Side-chain swaps in a nanobody against an Acinetobacter excinuclease ATPase subunit

The target was the excinuclease ATPase subunit from Acinetobacter, possibly a single domain of it.

Target sequence: MSIKQLFLATVLTAGFAASVQAADTVHNLDFKAAVDRAVADGTLDGTVKFYLKGTKSGGKVLEQDIVTNQKTNGFGKSAEKSCDWVLRSALIQLDKAAKARGANAVTNIVSYFKKNESQNSTTYQCYKGMAVASVALKGDIVKF

Starting nanobody, numbered sequentially along the chain: EVQLVESGGGLVQAGGSLRLSCVASGITLGNGELAWYRQPPGNERDWVATILAVTTDYADSVKGRFTVSRDNAKNTLYLQMNSLEPEDTATYYCWDQFNDIWGQGTLVTVSS

The two are predicted to dock like this:
């Protein structure tokens, strides 16, 4: 590498080093506890019930495979705080979608990052980086 | 036409208070995720406060001085700014994060 190219690469590296971002981490967090907290503090009114895939069957399916992708500012926040916030944002969107269709449940909920389903009967996935926390969910709008 | 329109900015002396309003038209704000950002002269846009349903969060620089709230009957987001300091001088923007819509901003100038 020439002396000029090395000097330019050094300047660019110093600039990139000043902007380096931490890698995202994956967090598997208790879904029911997060839903219960959201109902308890009034974020949700509790009239729409939320069920991870494999935990509730039946009902009339009004719409399948509704996707929500939410993110929030994660800078200076713990994964627990920012993931709880962004899950609440996702639940509000699913709640709105269910109510708009006259439904009372969202069932078969999976984590849905980059269109990849991740099924767990107790947890949801949250991706936490330095600047952003994100949750992606997919589920079915159901009336019981 | 969906719009967010900020108002309530102006010139205020340090230690003073202002209340900013952001009125939405063409959409209902509801329980959505709404935020205030500010852009100081010659600087980038910085996060100030966010409200999601009933839950609020604030940048460290404004905690205890600023309060974000919403009035769903008026389809309006508010920012109550108390104990203003010269470093609070900026153009303040509201953002509907769910719909990705920004207002045009309102200028706040805090003089010493």
């Amino acid at each position: 590498m020439s002396i000029k190219q090395l000097f330019l690469a050094t300047v660019l590296t110093a600039g990139f080093a000043a902007s380096v971002q931490a890698a995202d981490t994956v967090h598997n967090l208790d879904f029911k506890a997060a839903v219960d907290r959201a109902v308890a503090d009034g974020t949700l009114d509790g009239t729409v019930k939320f069920y991870l895939k494999g935990t509730k069957s039946g009902g009339k399916v009004l719409e399948q495979d509704i996707v929500t992708n939410q993110k929030t500012n994660g800078f200076g926040k713990s994964a627990e705080k920012s993931c709880d916030w962004v899950l609440r944002s996702a639940l509000i969107q699913l709640d709105k979608a269910a109510k708009a269709r006259g439904a009372n449940a969202v069932t078969n909920i999976v984590s849905y990052f980059k269109k990849n389903e991740s099924q767990n009967s107790t947890t949801y996935q949250c991706y936490k980086g330095m600047a952003v926390a994100s949750v992606a969910l997919k589920g079915d709008i159901v009336k019981f | 036409e969906v719009q967010l329109v900020e108002s309530g900015g102006g010139l205020v002396q340090a230690g003073g208070s202002l209340r900013l309003s952001c009125v939405a038209s063409g959409i209902t704000l509801g329980n959505g995720e709404l935020a205030w950002y500010r852009q100081p002269p010659g600087n980038e846009r910085d996060w100030v406060a966010t409200i999601l349903a009933v839950t609020t969060d604030y940048a460290d620089s404004v905690k205890g001085r600023f309060t974000v709230s919403r009035d769903n009957a008026k389809n309006t987001l508010y920012l109550q700014m108390n104990s203003l300091e010269p470093e609070d001088t900026a153009t303040y923007y509201c953002w509907d994060q769910f719909n990705d819509i920004w207002g045009q901003g309102t200028l706040v100038t805090v003089s010493s």

All structures and outcomes were computed, and none rests on a binding measurement.

Mutant 1. The swap of D to F at position 57, in CDR2, was predicted to lower affinity. D57 had formed salt bridges with target K77 and K81 and rested against target W85. The mutant had no reliable pose, but an uncharged ring cannot pair with lysines as a carboxylate does, which probably explained the loss. The starting design remained the template.

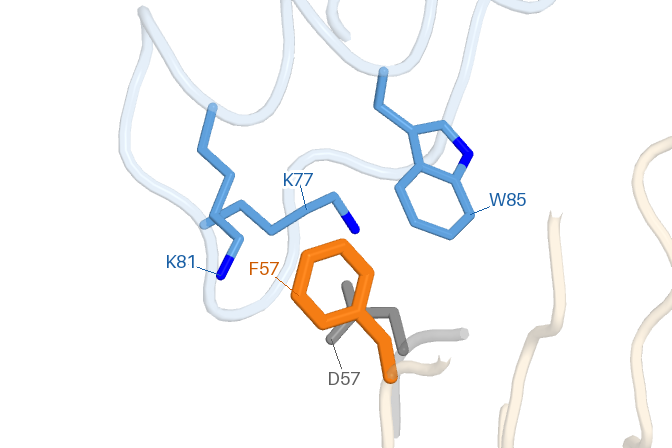
D to F at position 57 beside target K77, K81 and W85, with the old side chain gray, the new one orange and target residues blue. Only one of the repeated predictions is pictured each time, with dashes for its possible hydrogen bonds; some don't hold up in repeat predictions, and the text doesn't count them.

Mutant 2. Versus the template, E to D at position 33, V to I at 54 and D to N at 57 together bound worse in the prediction. E33, in CDR1, had hydrogen-bonded to target T72, W85 and S89, whereas V54 only grazed the target. No dependable pose emerged. Shorter reach at 33 or lost charge at 57 could have contributed, and the swaps were dropped.

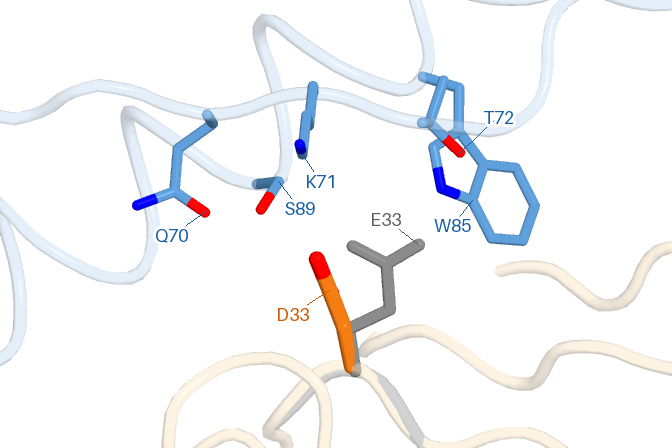
E to D at position 33 near target T72, W85 and S89.

Mutant 3. With T to R at position 50, I to V at 51 and L to F at 52, all in CDR2, predicted affinity fell. T50 had lain against target W85, and L52 against W85, R88, S89 and I92. Larger side chains may have crowded this helical face, although the mutant could not be placed with confidence. The template stood.

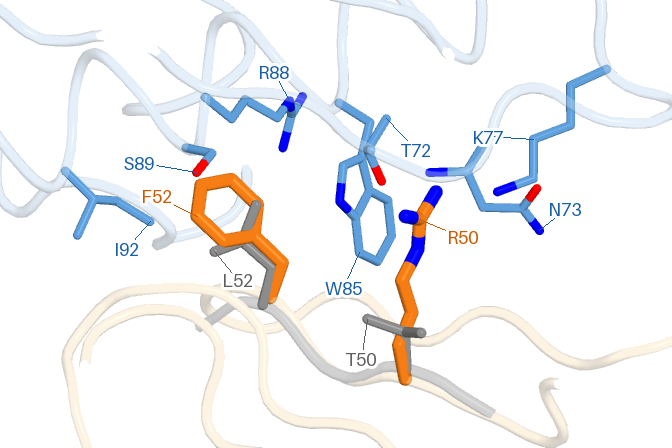
L to F at position 52 and T to R at 50 near target W85, R88, S89 and I92.

Mutant 4. Had I to Y at position 51 been adopted, the target would have been held more weakly, by prediction. I51 made only marginal contact with target W85 and the mutant's pose was uncertain, so contacts did not explain the result. I51 was retained.

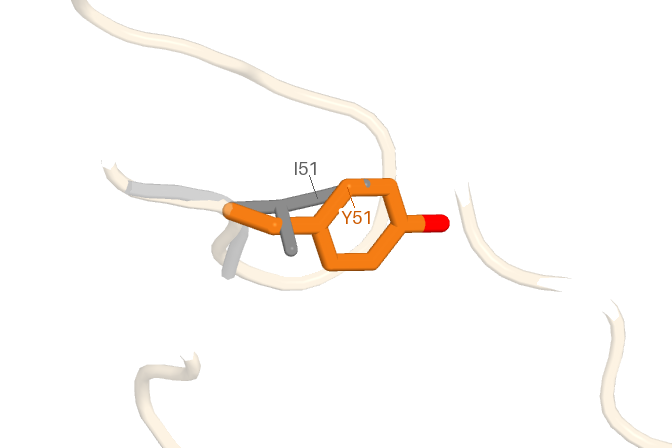
I to Y at position 51, with no target residue close enough to be drawn.

Mutant 5. The swap of T to L at position 55, in CDR2, was predicted to enhance affinity. T55 had packed against target W85, and L55 kept that contact while also reaching R88. The longer, nonpolar side chain presumably covered more of the indole ring and the arginine's aliphatic stem. This mutant became the template.

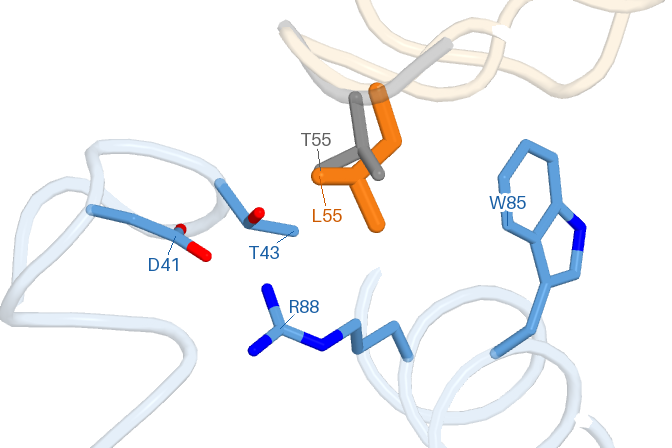
T to L at position 55 near target W85 and R88.

Mutant 6. Against the new template, T to I at position 28, N to T at 31 and T to P at 56 were computed to bind far worse. N31, in CDR1, had hydrogen-bonded to the backbone of target T43, while T28 and T56 merely brushed target K96 and W85, respectively. No credible pose was found. Losing that bond or constraining CDR2 with proline may have mattered, and none of the swaps was kept.

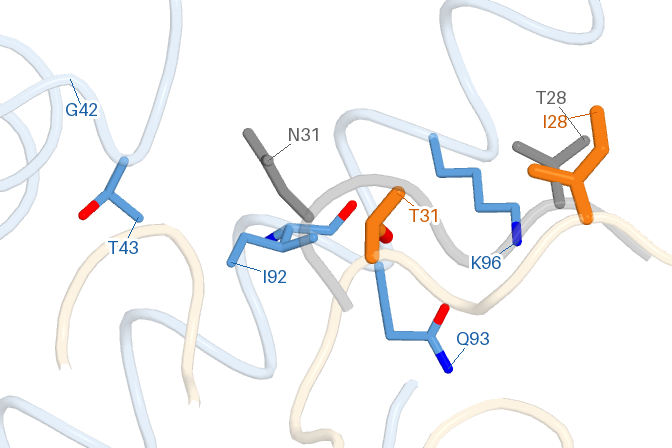
N to T at position 31 and T to I at 28 near target T43 and K96.

Mutant 7. For L to I at position 52, A to L at 53 and F to L at 98, in CDR3, modelled affinity fell. The pose shifted. I52 kept target W85 and R88 but lost S89 and I92, and residue 53 moved from target T43 to I92. F98 had covered target Q70, S89, I92 and Q93, whereas L98 reached only Q93. Binder E33 and L55 also lost contacts with W85. A new salt bridge from E33 to target K77, and contacts from binder Y37 to target N73 and F75, apparently did not compensate. The template was unchanged.

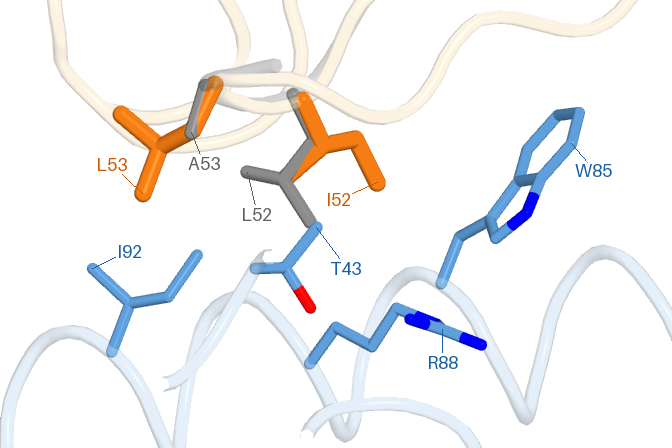
L to I at position 52 and A to L at 53 near target T43, W85, R88 and I92.

Mutant 8. With L to I at position 52, T to W at 56 and D to Y at 57, the target was expected to be held far more weakly. The mutant, which gave no trustworthy pose, altered the broadly packed L52 and removed the acid that paired with target K77. Either was a plausible cause, as was the added bulk at 56, and the set was discarded.

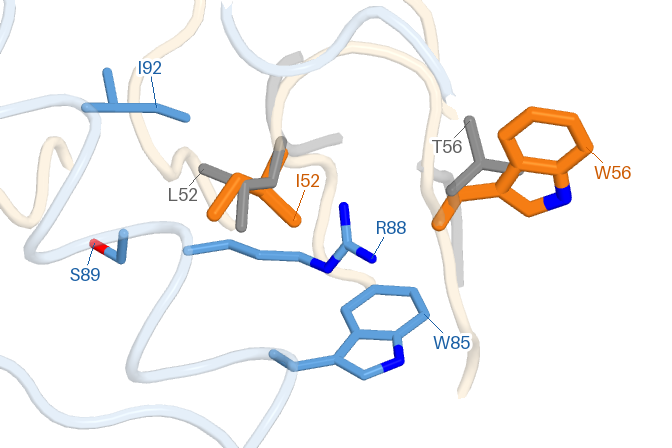
L to I at position 52 and T to W at 56 near target W85, R88, S89 and I92.

Mutant 9. The swap of E to N at position 33 was predicted to enhance affinity. N33 preserved the hydrogen bonds to target T72 and W85, and packed against S89 instead of bonding to it. In the shifted pose, binder framework residue W47 met target N73 and K77, and D57 paired with K81 as well as K77, although binder Q97 lost its bond to the backbone of target K71. The short, neutral amide may have allowed better seating. This mutant became the template.

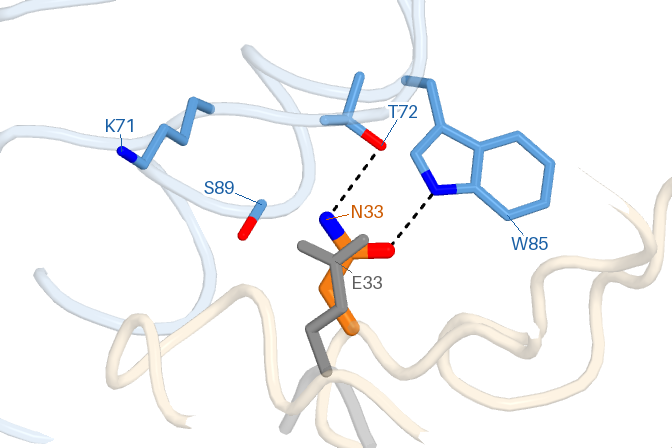
E to N at position 33 near target T72, W85 and S89.

Mutant 10. Versus that template, W to Q at position 95, F to P at 98 and D to Q at 100, all in CDR3, were predicted to bind better. W95 had packed against target K71 and D100 had formed a salt bridge with it, but neither glutamine made a lasting contact. P98 retained target Q93 and gave up S89 and I92. As the pose moved, binder N33 left S89 and binder Q97 lost a bond to the backbone of target N73. These losses did not explain the gain, and no single swap could be credited. All three entered the template.

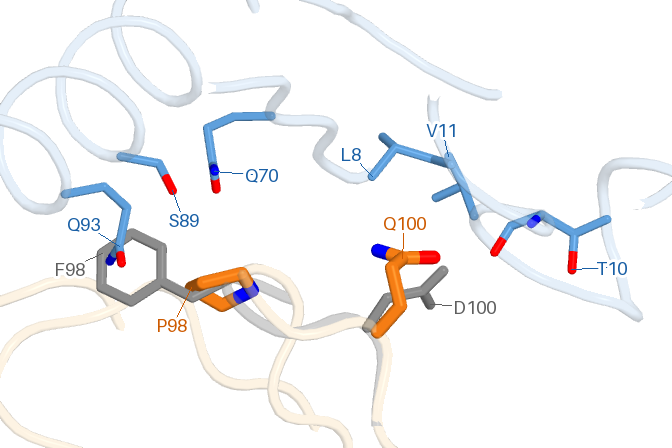
F to P at position 98 and D to Q at 100 with target Q70, S89 and Q93.

Mutant 11. For T to I at position 50, predicted affinity fell sharply. T50 had packed against target W85, and the mutant had no reliable pose. Together with the earlier arginine-containing mutant, this suggested little room for a larger side chain, or a need for the hydroxyl. T50 stayed.

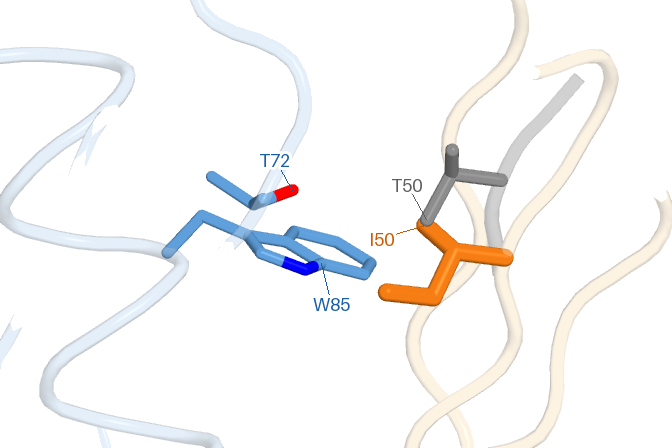
T to I at position 50 near target T72 and W85.

Mutant 12. Had D to W at position 57 been adopted, the predicted hold on the target would have been far weaker. The pose was uncertain, but tryptophan could not replace the salt bridges to target K77 and K81. Like the mutants carrying F, N or Y here, this pointed to a need for negative charge, and D57 was kept.

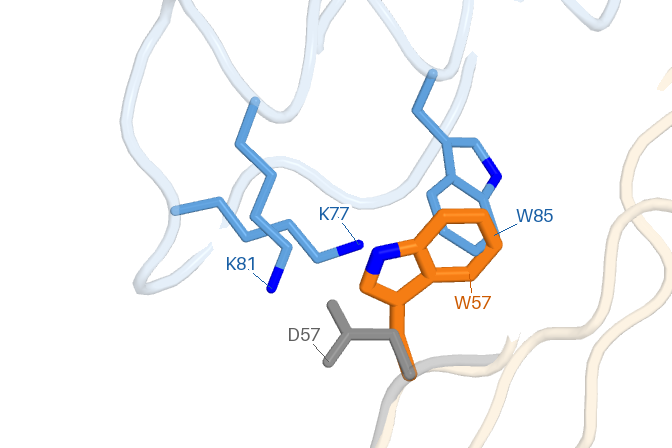
D to W at position 57 near target K77, K81 and W85.

Mutant 13. The combination of I to V at position 51, V to E at 54 and Q to E at 97 was predicted to lower affinity greatly. The original residues only skimmed target W85, D41 and K71, respectively, and no dependable pose resulted. Repulsion between E54 and target D41 was possible, but the contacts established no cause. The template stood.

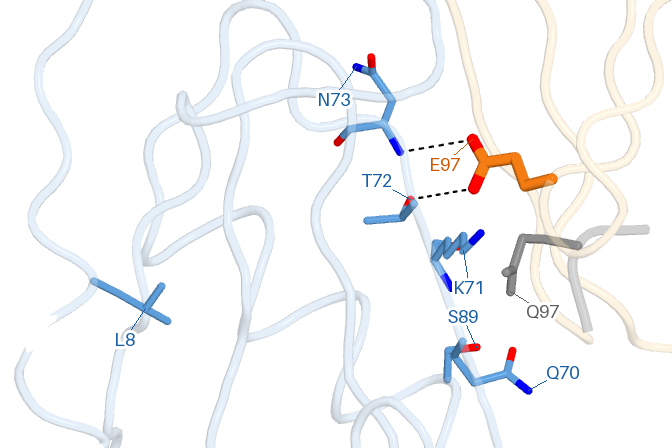
Q to E at position 97 near target Q70, K71, T72 and N73.

Mutant 14. Relative to the template, N to F at position 33, I to K at 51 and P to L at 98 bound far worse in the model. F33 packed against target W85 and S89 but could not supply the hydrogen bonds to T72 and W85. K51 found no stable partner, L98 exchanged target Q93 for S89 and I92, and binder L52 lost S89 as the pose shifted. The missing hydrogen bonds may have contributed, and the swaps were dropped.

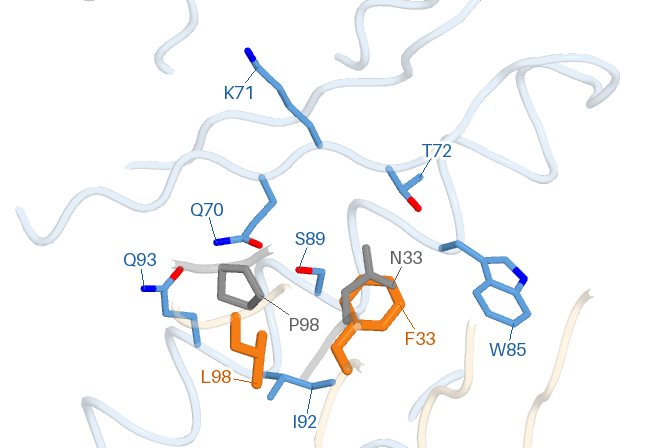
N to F at position 33 and P to L at 98 near target T72, W85, S89, I92 and Q93.

Mutant 15. With N to E at position 33, P to N at 98 and Q to D at 100, computed affinity fell steeply. In a shifted pose, E33 hydrogen-bonded to target T72, W85 and S89, and N98 to Q70, S89 and Q93. Residue 100 still made no steady contact. The added bonds did not explain the outcome, though it agreed with the earlier preference for N over E at 33. The template was retained.

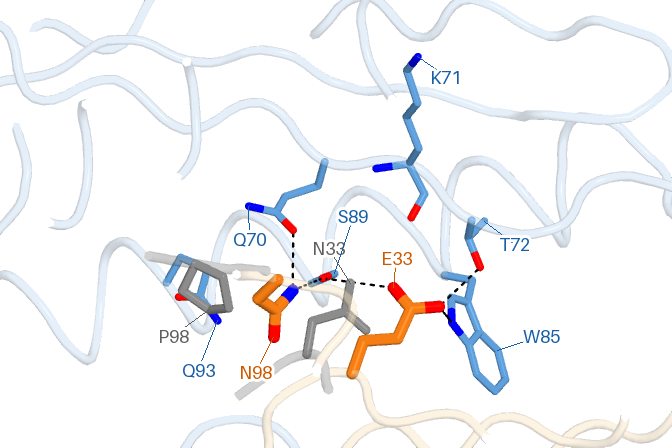
N to E at position 33 and P to N at 98 near target Q70, T72, W85, S89 and Q93.

Mutant 10 was the best design overall, differing from the start by N33, L55, Q95, P98 and Q100. It was predicted to bind far better than the starting nanobody, and its interface was modelled with moderate confidence.

Final sequence: EVQLVESGGGLVQAGGSLRLSCVASGITLGNGNLAWYRQPPGNERDWVATILAVLTDYADSVKGRFTVSRDNAKNTLYLQMNSLEPEDTATYYCQDQPNQIWGQGTLVTVSS

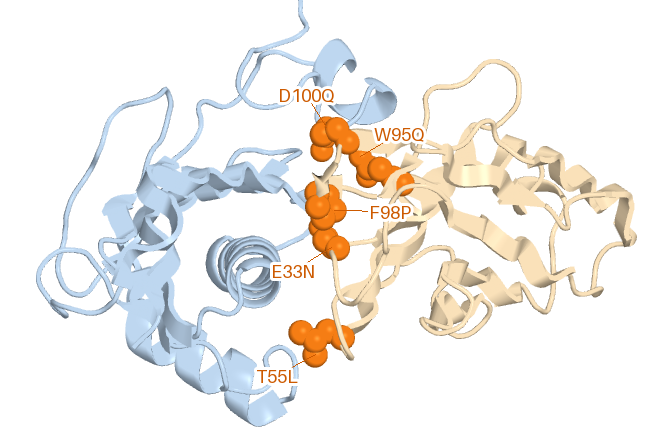
The final complex, with the target pale blue, the binder pale orange and side chains that differ from the start as orange spheres.

The predictions favored a binder built around target W85 and its helix. They preferred a short, neutral amide at binder position 33 to bond with target T72 and W85, threonine at 50 against W85, and leucines at 52 and 55 covering W85 and R88, with L52 extending to S89 and I92. They also favored aspartate at 57, facing target K77 and K81. Binder W47 against target N73 and K77, A53 against T43 and P98 against Q93 completed the interface, though P98 was favored only together with Q95 and Q100. Single swaps argued against aromatics at 57, isoleucine at 50 and tyrosine at 51, while the evidence against replacing L52 came only from combined swaps. Extra hydrogen bonds or salt bridges were not in themselves a reliable guide to better predicted binding.